Changing an antibody side chain by side chain against YgiN

The target was the quinol monooxygenase YgiN from Gammaproteobacteria: MIYLVATIKTKPGCRDKVLSELLRVQPTVKKEEGCLQYEPLVDEVKLVPRQADYREDVVTVVEQWASVAHLEAHFATAHMQEYGQVVEPWVADVSLQLLRENID

The starting binder was an antibody Fv: VH: QVQLVESGPALVKPTQTLTLTCSFSGFSLDNDRVGVSWIRQPPGKALEWLALIDDEDDKYYSSSLKTRLTISKDTSKSQVVLTMTNMDPVDTATYYCARVLYKFKFFVSFIDLWGRGTLVTVSS VL: QPVLTQPPSASGTPGQRVTISCSGSSSYMRRAVISWYQQVPGTAPKLLIYGNSLRPSGVPDRFSGSKSATSASLAISGLQSEDEADYYCAANRFLSRDFVVFGGGTKLTVL

The predicted pose of the binder on its target:
């Protein structure tokens, strides 16, 4: 069981284009073997004290996969490779935070 | 214009250490989401990957050769250096340096440009 | 056992369509992203296909790539005499400690 937080920094004015493409591919990703969660998200306006500043040009994808091997296969799929080609002109950077439960 | 050029050619005796320098231009190896890789090809044989160093100074080595290989960069000189210890006649090959691109859209990397190659001969 | 297997040779006549295969175990191929390289004898390799099926700028659209559960294929349509070369598939996996694995290569002869 692993979790991934993908932070996509878009070029100015391009967030909704990237979000739209992620929402388009989301149903296909949710059918992949081992996909437990796949949620493209944007920052919320400030609703709680000490909330971090709003990031206008960021899409965050919150993911859960049964194993790291399933995540590896996800990146190798045709639909993710094609998604990447479509969004390339709109994306400035991508960072990944791979997380696990700390249960011993 | 992007270019990569290998040092050499080289003649090396068995057991000696090979040192190859890749001099490159047209990109930076410190913040451009790129890497430089070494690949070799023995005469008449297939390509074999050796090592990679990226813009974040992460280093990767062929699992079969990792004890013999060291890769490093000098970003101020636009150079990458490969060192391979304990050379043997079977290591005779053309050695290429090559640029690797990291594409966020594909979550993969690939070689987009190759140097011309340099012949390394290992003979007693 | 090589990780990626290519036929050692292929042939075609000008104008024909030729495919070159690259196969591996199902578990490997599902996790791999495939690239293809052309090497004209005496020269350095040149990228033809990355990301399973994507062409870099300057590569003619008569070159195409595809991938299935157990194999990848390079297709060359409208075969030309200058296509005579060695062709290598290459795989990288996000989790592999080896950046890339090459197939054994296929020598294409244009008859």

The site was mainly a helical stretch of the target, from V68 to E88, and the strand beside it. Light-chain loops lay over target E72, F75 and A76, while the third heavy-chain loop reached toward target E88, V91 and V94. Numbering is sequential along each chain, without an antibody scheme. Every structure and binding effect here was computed, and none was measured.

The first trial made heavy-chain F104K and F106M. F104 had rested against target V91 and V94, while F106 had no lasting contact. What the pair did, basically, was boost predicted binding, and both changes were kept. K104 only grazed target V94, but M106 lay along target G84 and Q85 and made a backbone hydrogen bond to Q81. Heavy-chain K105 also gained a hydrogen bond to the target V91 backbone. Shedding bulky rings may have let the loop settle against the helix.

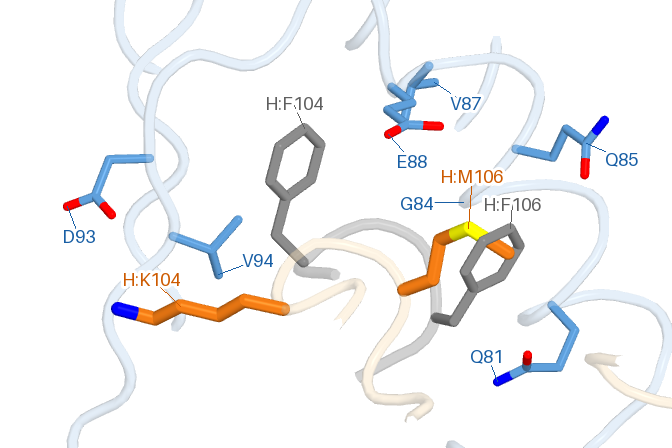
Heavy-chain F104K and F106M near target Q81, G84, Q85 and V94, with old side chains gray, new ones orange and target residues blue. Only one of the repeated predictions is pictured each time, with dashes for its possible hydrogen bonds; the text follows the consensus of the predictions, so the two can differ.

Trial 2 combined heavy-chain F107Y with light-chain R30P. F107 had touched target F75 and L96, and R30 had formed a salt bridge with target E33. The variant's predicted binding roughly paralleled the best design so far, which stayed in place. The tyrosine kept the same hydrophobic partners, while the proline merely brushed target A73 and A76, suggesting that the salt bridge was dispensable.

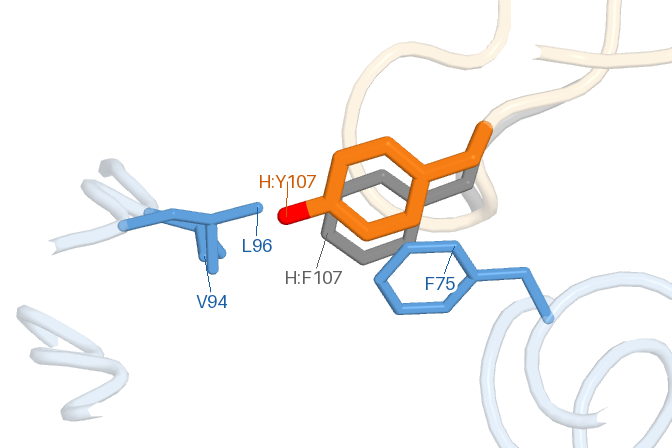
Heavy-chain F107Y beside target F75, V94 and L96.

Trial 3 made light-chain S53T and L54E. S53 had skimmed target E82, and L54 had leaned on target Q85. With these changes, the modelled binder held the target far less firmly. T53 lost contact, E54 stayed against Q85, and hydrogen bonds from heavy-chain K105 and light-chain K67 to the target backbone disappeared. An acid near target E82 might be unwelcome, but neither change was tested alone.

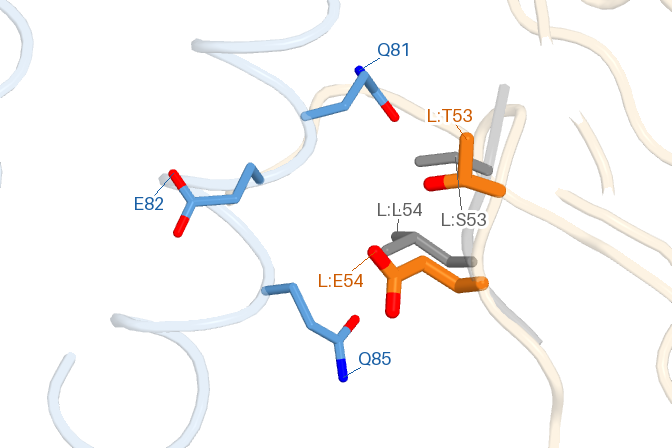
Light-chain S53T and L54E with target Q81, E82 and Q85.

Trial 4 paired heavy-chain M106G with light-chain Y50S. M106 had lain along target Q81, G84 and Q85, and Y50, a framework residue, had hydrogen-bonded to Q85. For this variant, the interface was predicted to bind worse. Neither small replacement stayed in touch with the target, so the pair probably left this part of the helix unsupported.

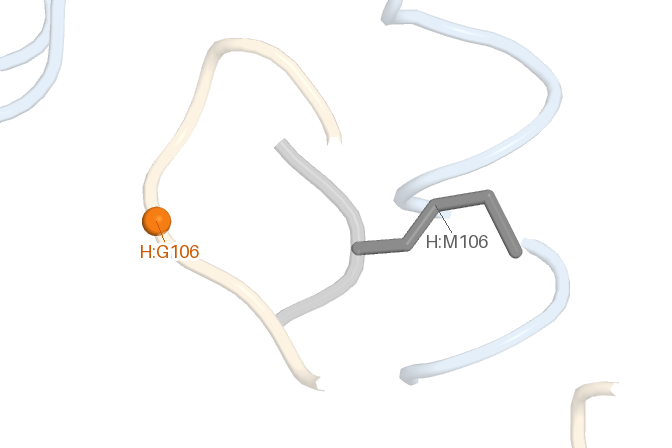
Heavy-chain M106G, with the old binder laid onto the new pose and no target residue near enough to draw.

Trial 5 made light-chain R93L alone. The arginine had lain against target E72 and formed a salt bridge with it. In the R93L variant, predicted recognition of the target was far poorer than in the best design so far. Leucine still touched E72 but could not pair with its charge, which pointed to the salt bridge as the valuable part.

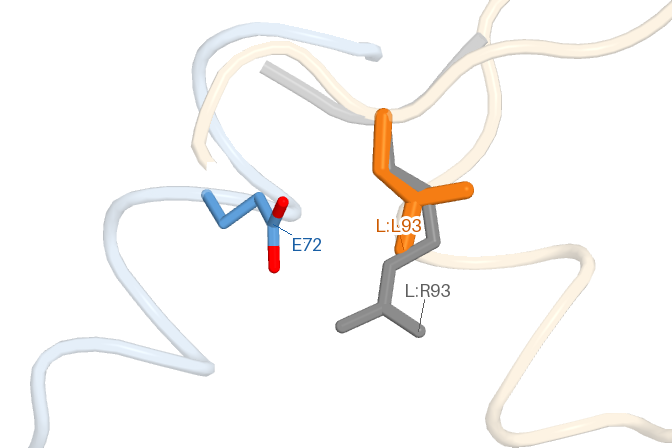
Light-chain R93L beside target E72.

Trial 6 looked at heavy-chain K105P with light-chain L54E. K105 had touched target V91 and hydrogen-bonded to its backbone, and L54 had rested on target Q85. The predicted call was little effect on binding, and neither change was kept. Proline nestled among target G84, V87, E88 and V91, heavy-chain M106 shifted toward target F75, M80 and Y83, and E54 hydrogen-bonded to Q85. L54E was therefore either tolerable or offset by the proline, and could not simply be blamed for trial 3.

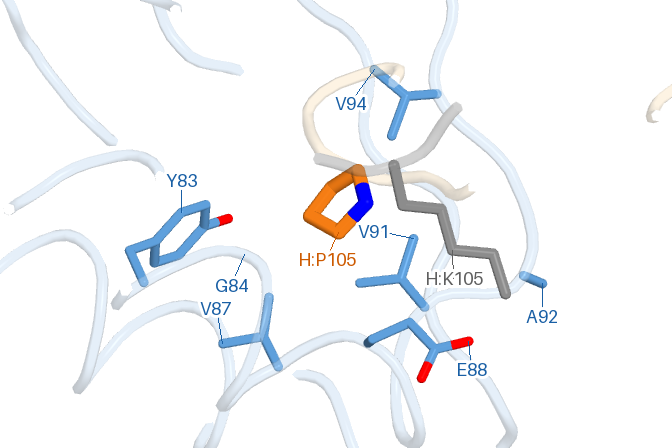
Heavy-chain K105P among target G84, V87, E88 and V91.

Trial 7 made heavy-chain F107L and V108A. F107 had contacted target F75 and L96, and V108 had contacted target Q81. What these changes did, basically, was leave predicted binding about as it was, so the design stood. L107 moved to Q81, and A108 made a backbone hydrogen bond to it. The new contacts may have compensated for the old.

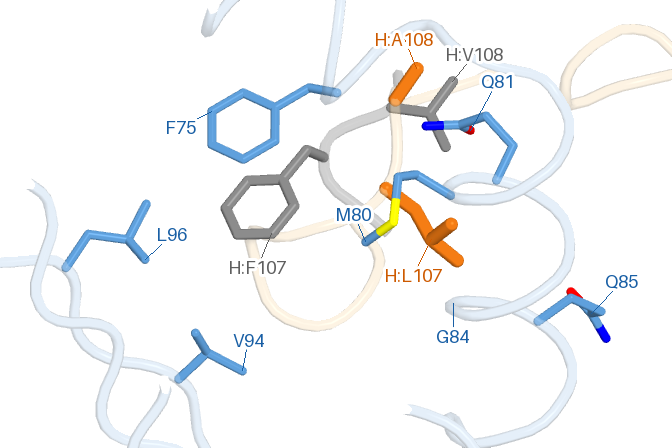
Heavy-chain F107L and V108A near target F75, Q81 and L96.

Trial 8 made light-chain F94Y and L95V. F94 had sat against target F75, while L95 had touched target V68 and E72, with a backbone hydrogen bond to the latter. The variant's computed binding underperformed the best design so far. Y94 still met F75 and V95 still held E72, but the contact with V68 was gone, as was light-chain K67's bond to target A76. Valine may have been too short, though the added hydroxyl could also have cost something.

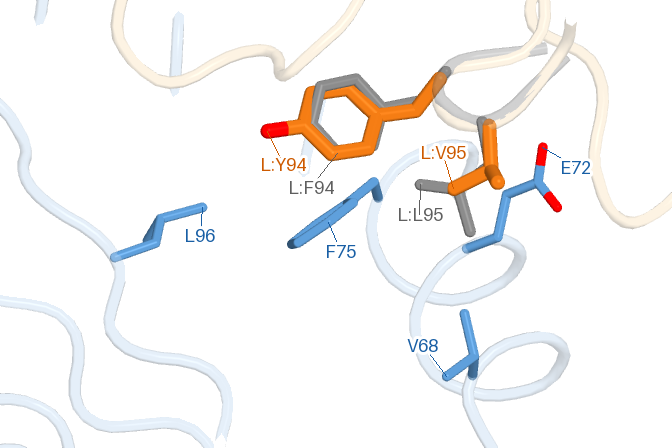
Light-chain F94Y and L95V with target V68, E72 and F75.

Trial 9 combined heavy-chain F107E and light-chain L95Y. F107 had rested on target F75 and L96, and L95 on target V68 and E72. With this pair, the binder was predicted to hold the target far less firmly. The complex could not be placed reliably, so no new contacts could be read. A charge on a hydrophobic patch and a large ring in a leucine's space were both plausible causes.

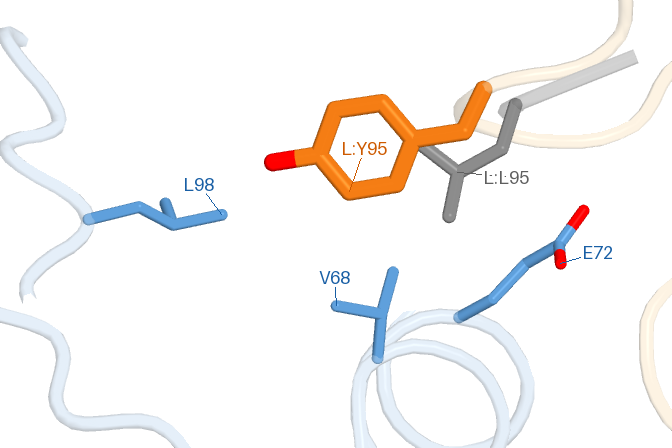
Light-chain L95Y with target V68, E72 and L98.

Trial 10 made light-chain V33N and F94Y. V33 had touched target A76 and Q81, and F94 had touched target F75. For this variant, the modelled interface bound much worse. N33 traded its packing for a hydrogen bond to Q81, and Y94 stayed on F75. The third heavy-chain loop also rearranged, losing backbone-mediated hydrogen bonds as K105 took over K103's salt bridge to target E88. A polar residue may fit poorly against A76, but F94Y, shared with trial 8, remained a suspect.

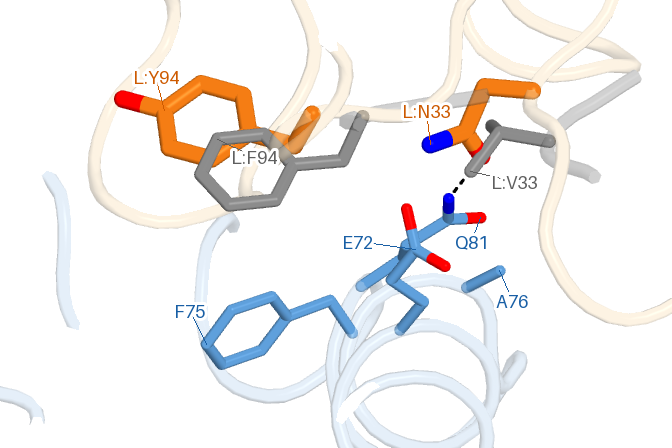
Light-chain V33N and F94Y near target F75, A76 and Q81.

Trial 11 made light-chain R30V and F94I. R30 had paired with target E33, and F94 had lain against target F75. In this variant, predicted recognition improved over the best design so far, and both changes were carried forward. V30 only brushed target A73 and A76, while I94 kept the contact with F75. The contacts did not explain the gain, although they suggested that position 94 needed no aromatic ring.

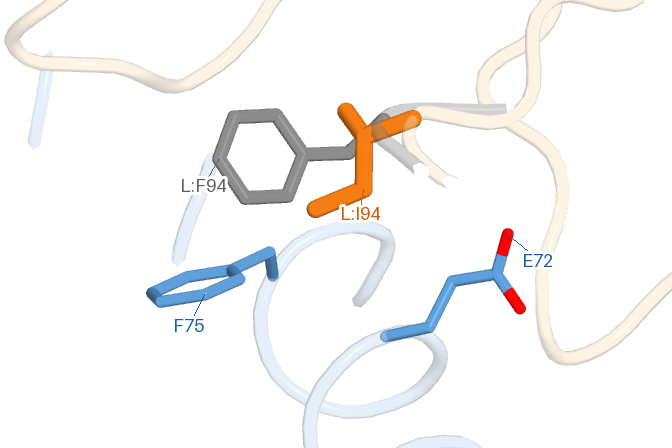
Light-chain F94I beside target E72 and F75.

Trial 12 looked at light-chain V30E, replacing a valine in slight contact with target A73 and A76. The predicted call was reduced binding. The glutamate sat near target E33, so repulsion between the acids was the likely cause. This position seemed able to forgo a positive charge more easily than accept a negative one.

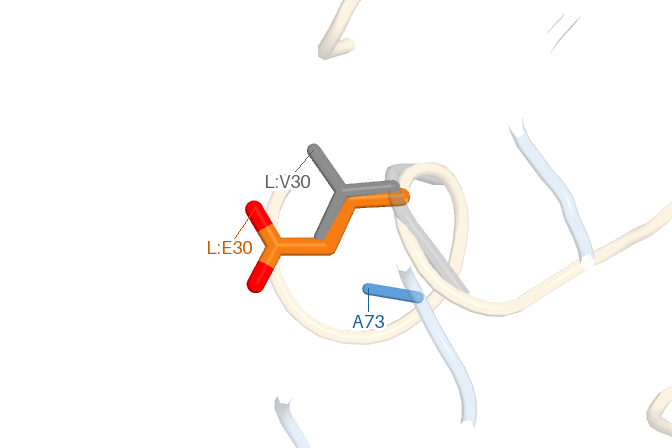
Light-chain V30E near target A73.

Trial 13 paired light-chain R31G with I94P. R31 had lain over target E72 and A73, forming a salt bridge with E72, and I94 had touched target F75. What the pair did, basically, was reduce predicted binding sharply. Proline still met F75, but glycine hardly reached the helix, and hydrogen bonds to target A76, Q81 and V91 were lost. The missing salt bridge probably mattered, and both replacements could have altered loop shape.

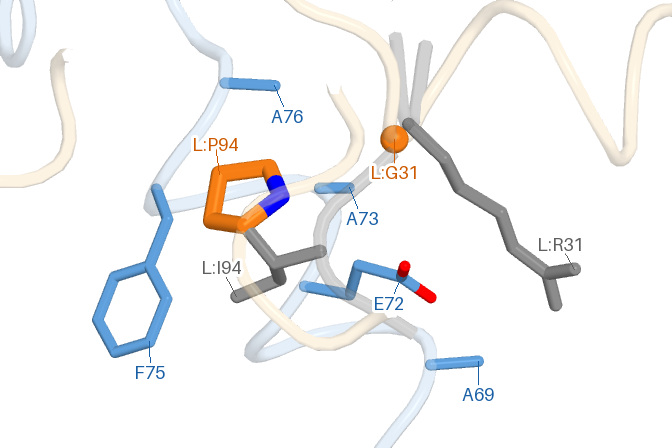
Light-chain R31G and I94P with target E72, A73 and F75.

Trial 14 made heavy-chain F107L and light-chain S96N. F107 had contacted target F75 and L96, while S96 had grazed target E72. The variant's predicted binding underperformed the best design so far. Leucine reached F75 but not L96, and asparagine made no lasting contact. Thinner hydrophobic coverage may have contributed, but F107L had been tolerated alongside V108A, so the cause stayed uncertain.

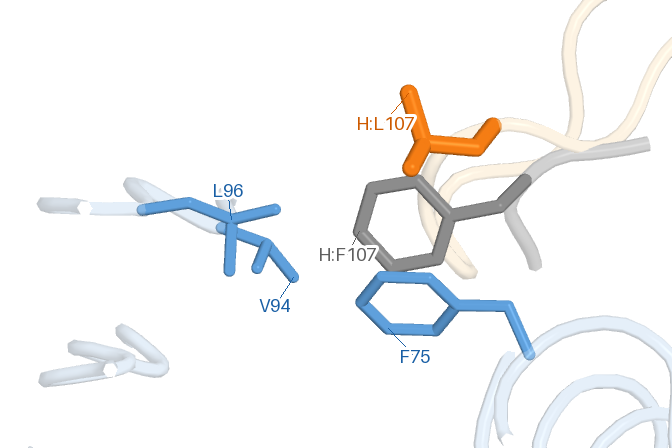
Heavy-chain F107L near target F75, V94 and L96.

Trial 15 made light-chain R31A alone, removing the arginine that touched target A73 and paired with target E72. With R31A, the modelled binder held the target less firmly. Alanine still touched E72, but the salt bridge was gone, and light-chain R93 lost its hold on E72 too. The arginines appeared to work together, with R31 perhaps helping to position R93.

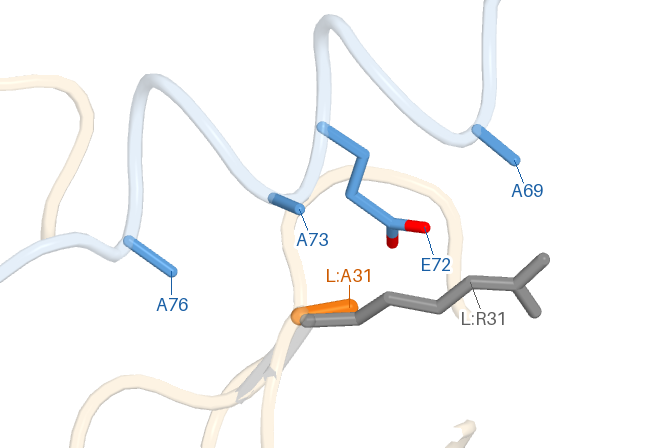
Light-chain R31A beside target A69, E72, A73 and A76.

Trial 16 made heavy-chain K105S. The lysine had touched target V91 and V94 and hydrogen-bonded to the V91 backbone. For the K105S variant, the interface was predicted to bind better, and the change was kept. Serine sat against target G84 and made a backbone hydrogen bond to E88. Heavy-chain R33 gained a salt bridge to target D93, while heavy-chain K103 exchanged its salt bridge with E88 for a hydrogen bond to target Q85. A small residue probably let the loop fit closely over the glycine, though proline had brought no net gain in trial 6.

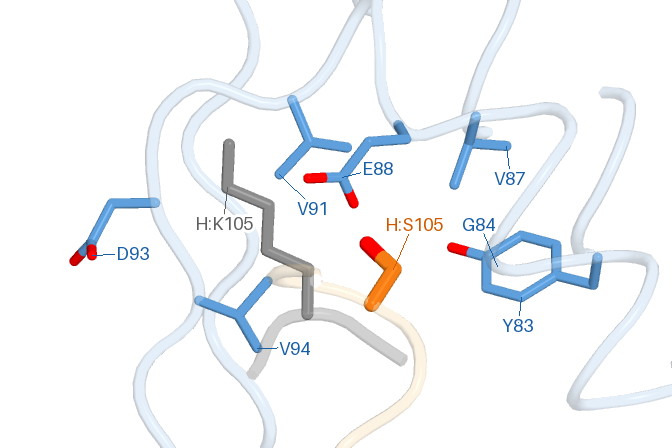
Heavy-chain K105S among target G84, V87, E88 and V91.

Trial 17 combined heavy-chain K103N with light-chain R93D. K103 had hydrogen-bonded to target Q85 and leaned on E88, and R93 had paired with target E72. In this variant, predicted recognition was far poorer than in the best design so far. N103 stayed on E88 and bonded to the target G84 backbone, whereas D93 in the light chain lost contact altogether. An acid facing E72 was the likelier culprit, given trial 5, although K103N was not isolated.

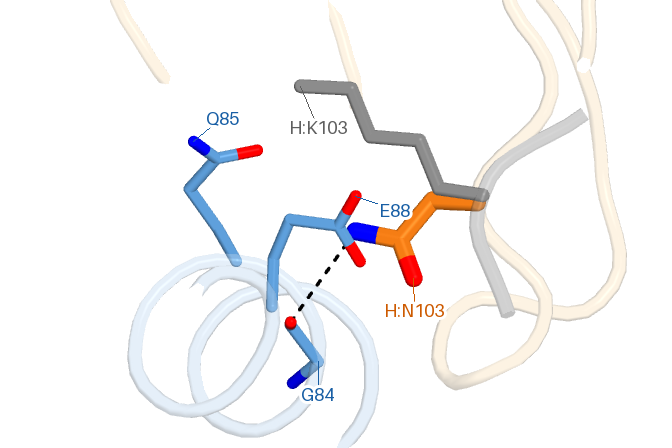
Heavy-chain K103N with target G84, Q85 and E88.

Trial 18 looked at light-chain R31Y and R93K. Both arginines had formed salt bridges with target E72, and R31 had also touched A73. The predicted call was a large loss of binding. Tyrosine spread over target A69, E72 and A73, but lysine scarcely reached E72, and neither made a salt bridge. Positive charge alone seemed insufficient here, perhaps because lysine lacks arginine's reach and broad hydrogen-bonding tip.

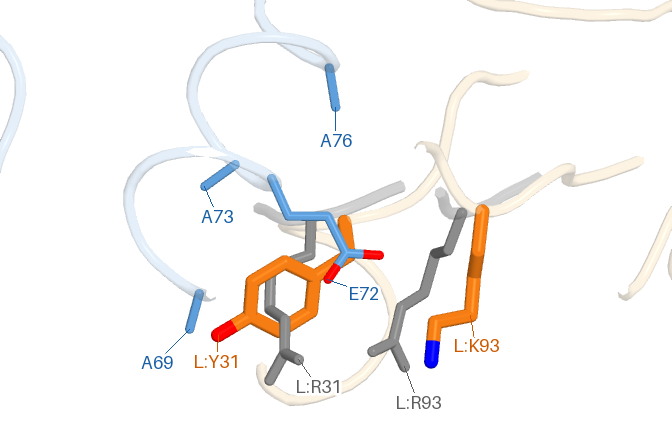
Light-chain R31Y and R93K with target A69, E72 and A73.

The best design overall came from trial 16 and carried heavy-chain F104K, K105S and F106M with light-chain R30V and F94I. It was predicted to bind far better than the start, with a confidently modelled interface.

Its sequence was: VH: QVQLVESGPALVKPTQTLTLTCSFSGFSLDNDRVGVSWIRQPPGKALEWLALIDDEDDKYYSSSLKTRLTISKDTSKSQVVLTMTNMDPVDTATYYCARVLYKKSMFVSFIDLWGRGTLVTVSS VL: QPVLTQPPSASGTPGQRVTISCSGSSSYMVRAVISWYQQVPGTAPKLLIYGNSLRPSGVPDRFSGSKSATSASLAISGLQSEDEADYYCAANRILSRDFVVFGGGTKLTVL

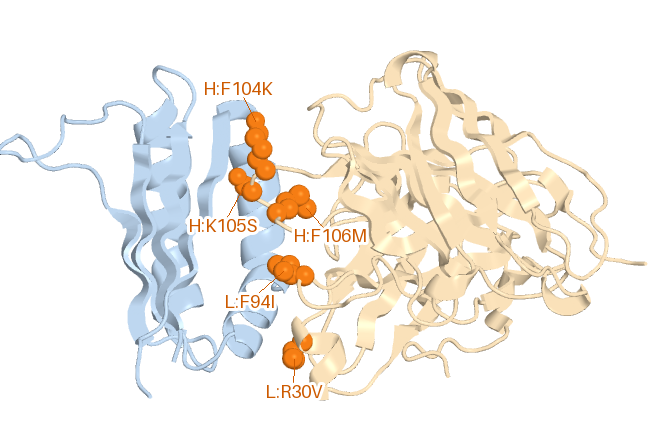
The final complex, with the target pale blue, the binder pale orange and side chains differing from the start as orange spheres.

Above all, the predictions favored arginines at light-chain 31 and 93, facing target E72. Around target V68, F75, A76 and L96, they favored hydrophobic side chains: light-chain V33, I94 and L95, and heavy-chain F107, where tyrosine also seemed acceptable. Along target Q81 to V91, they favored a close-fitting heavy-chain loop with lysines at 103 and 104, a small serine at 105 and a flexible methionine at 106, supported by light-chain Y50 at target Q85. Much of this evidence came from paired changes, so it was firmest for the arginines and the serine.

The predictions argued against replacing either arginine and against an acid at light-chain 30, near target E33. Less certainly, they disfavored polar or charged groups on the hydrophobic contacts, and shrinking heavy-chain 106 and light-chain 50 together.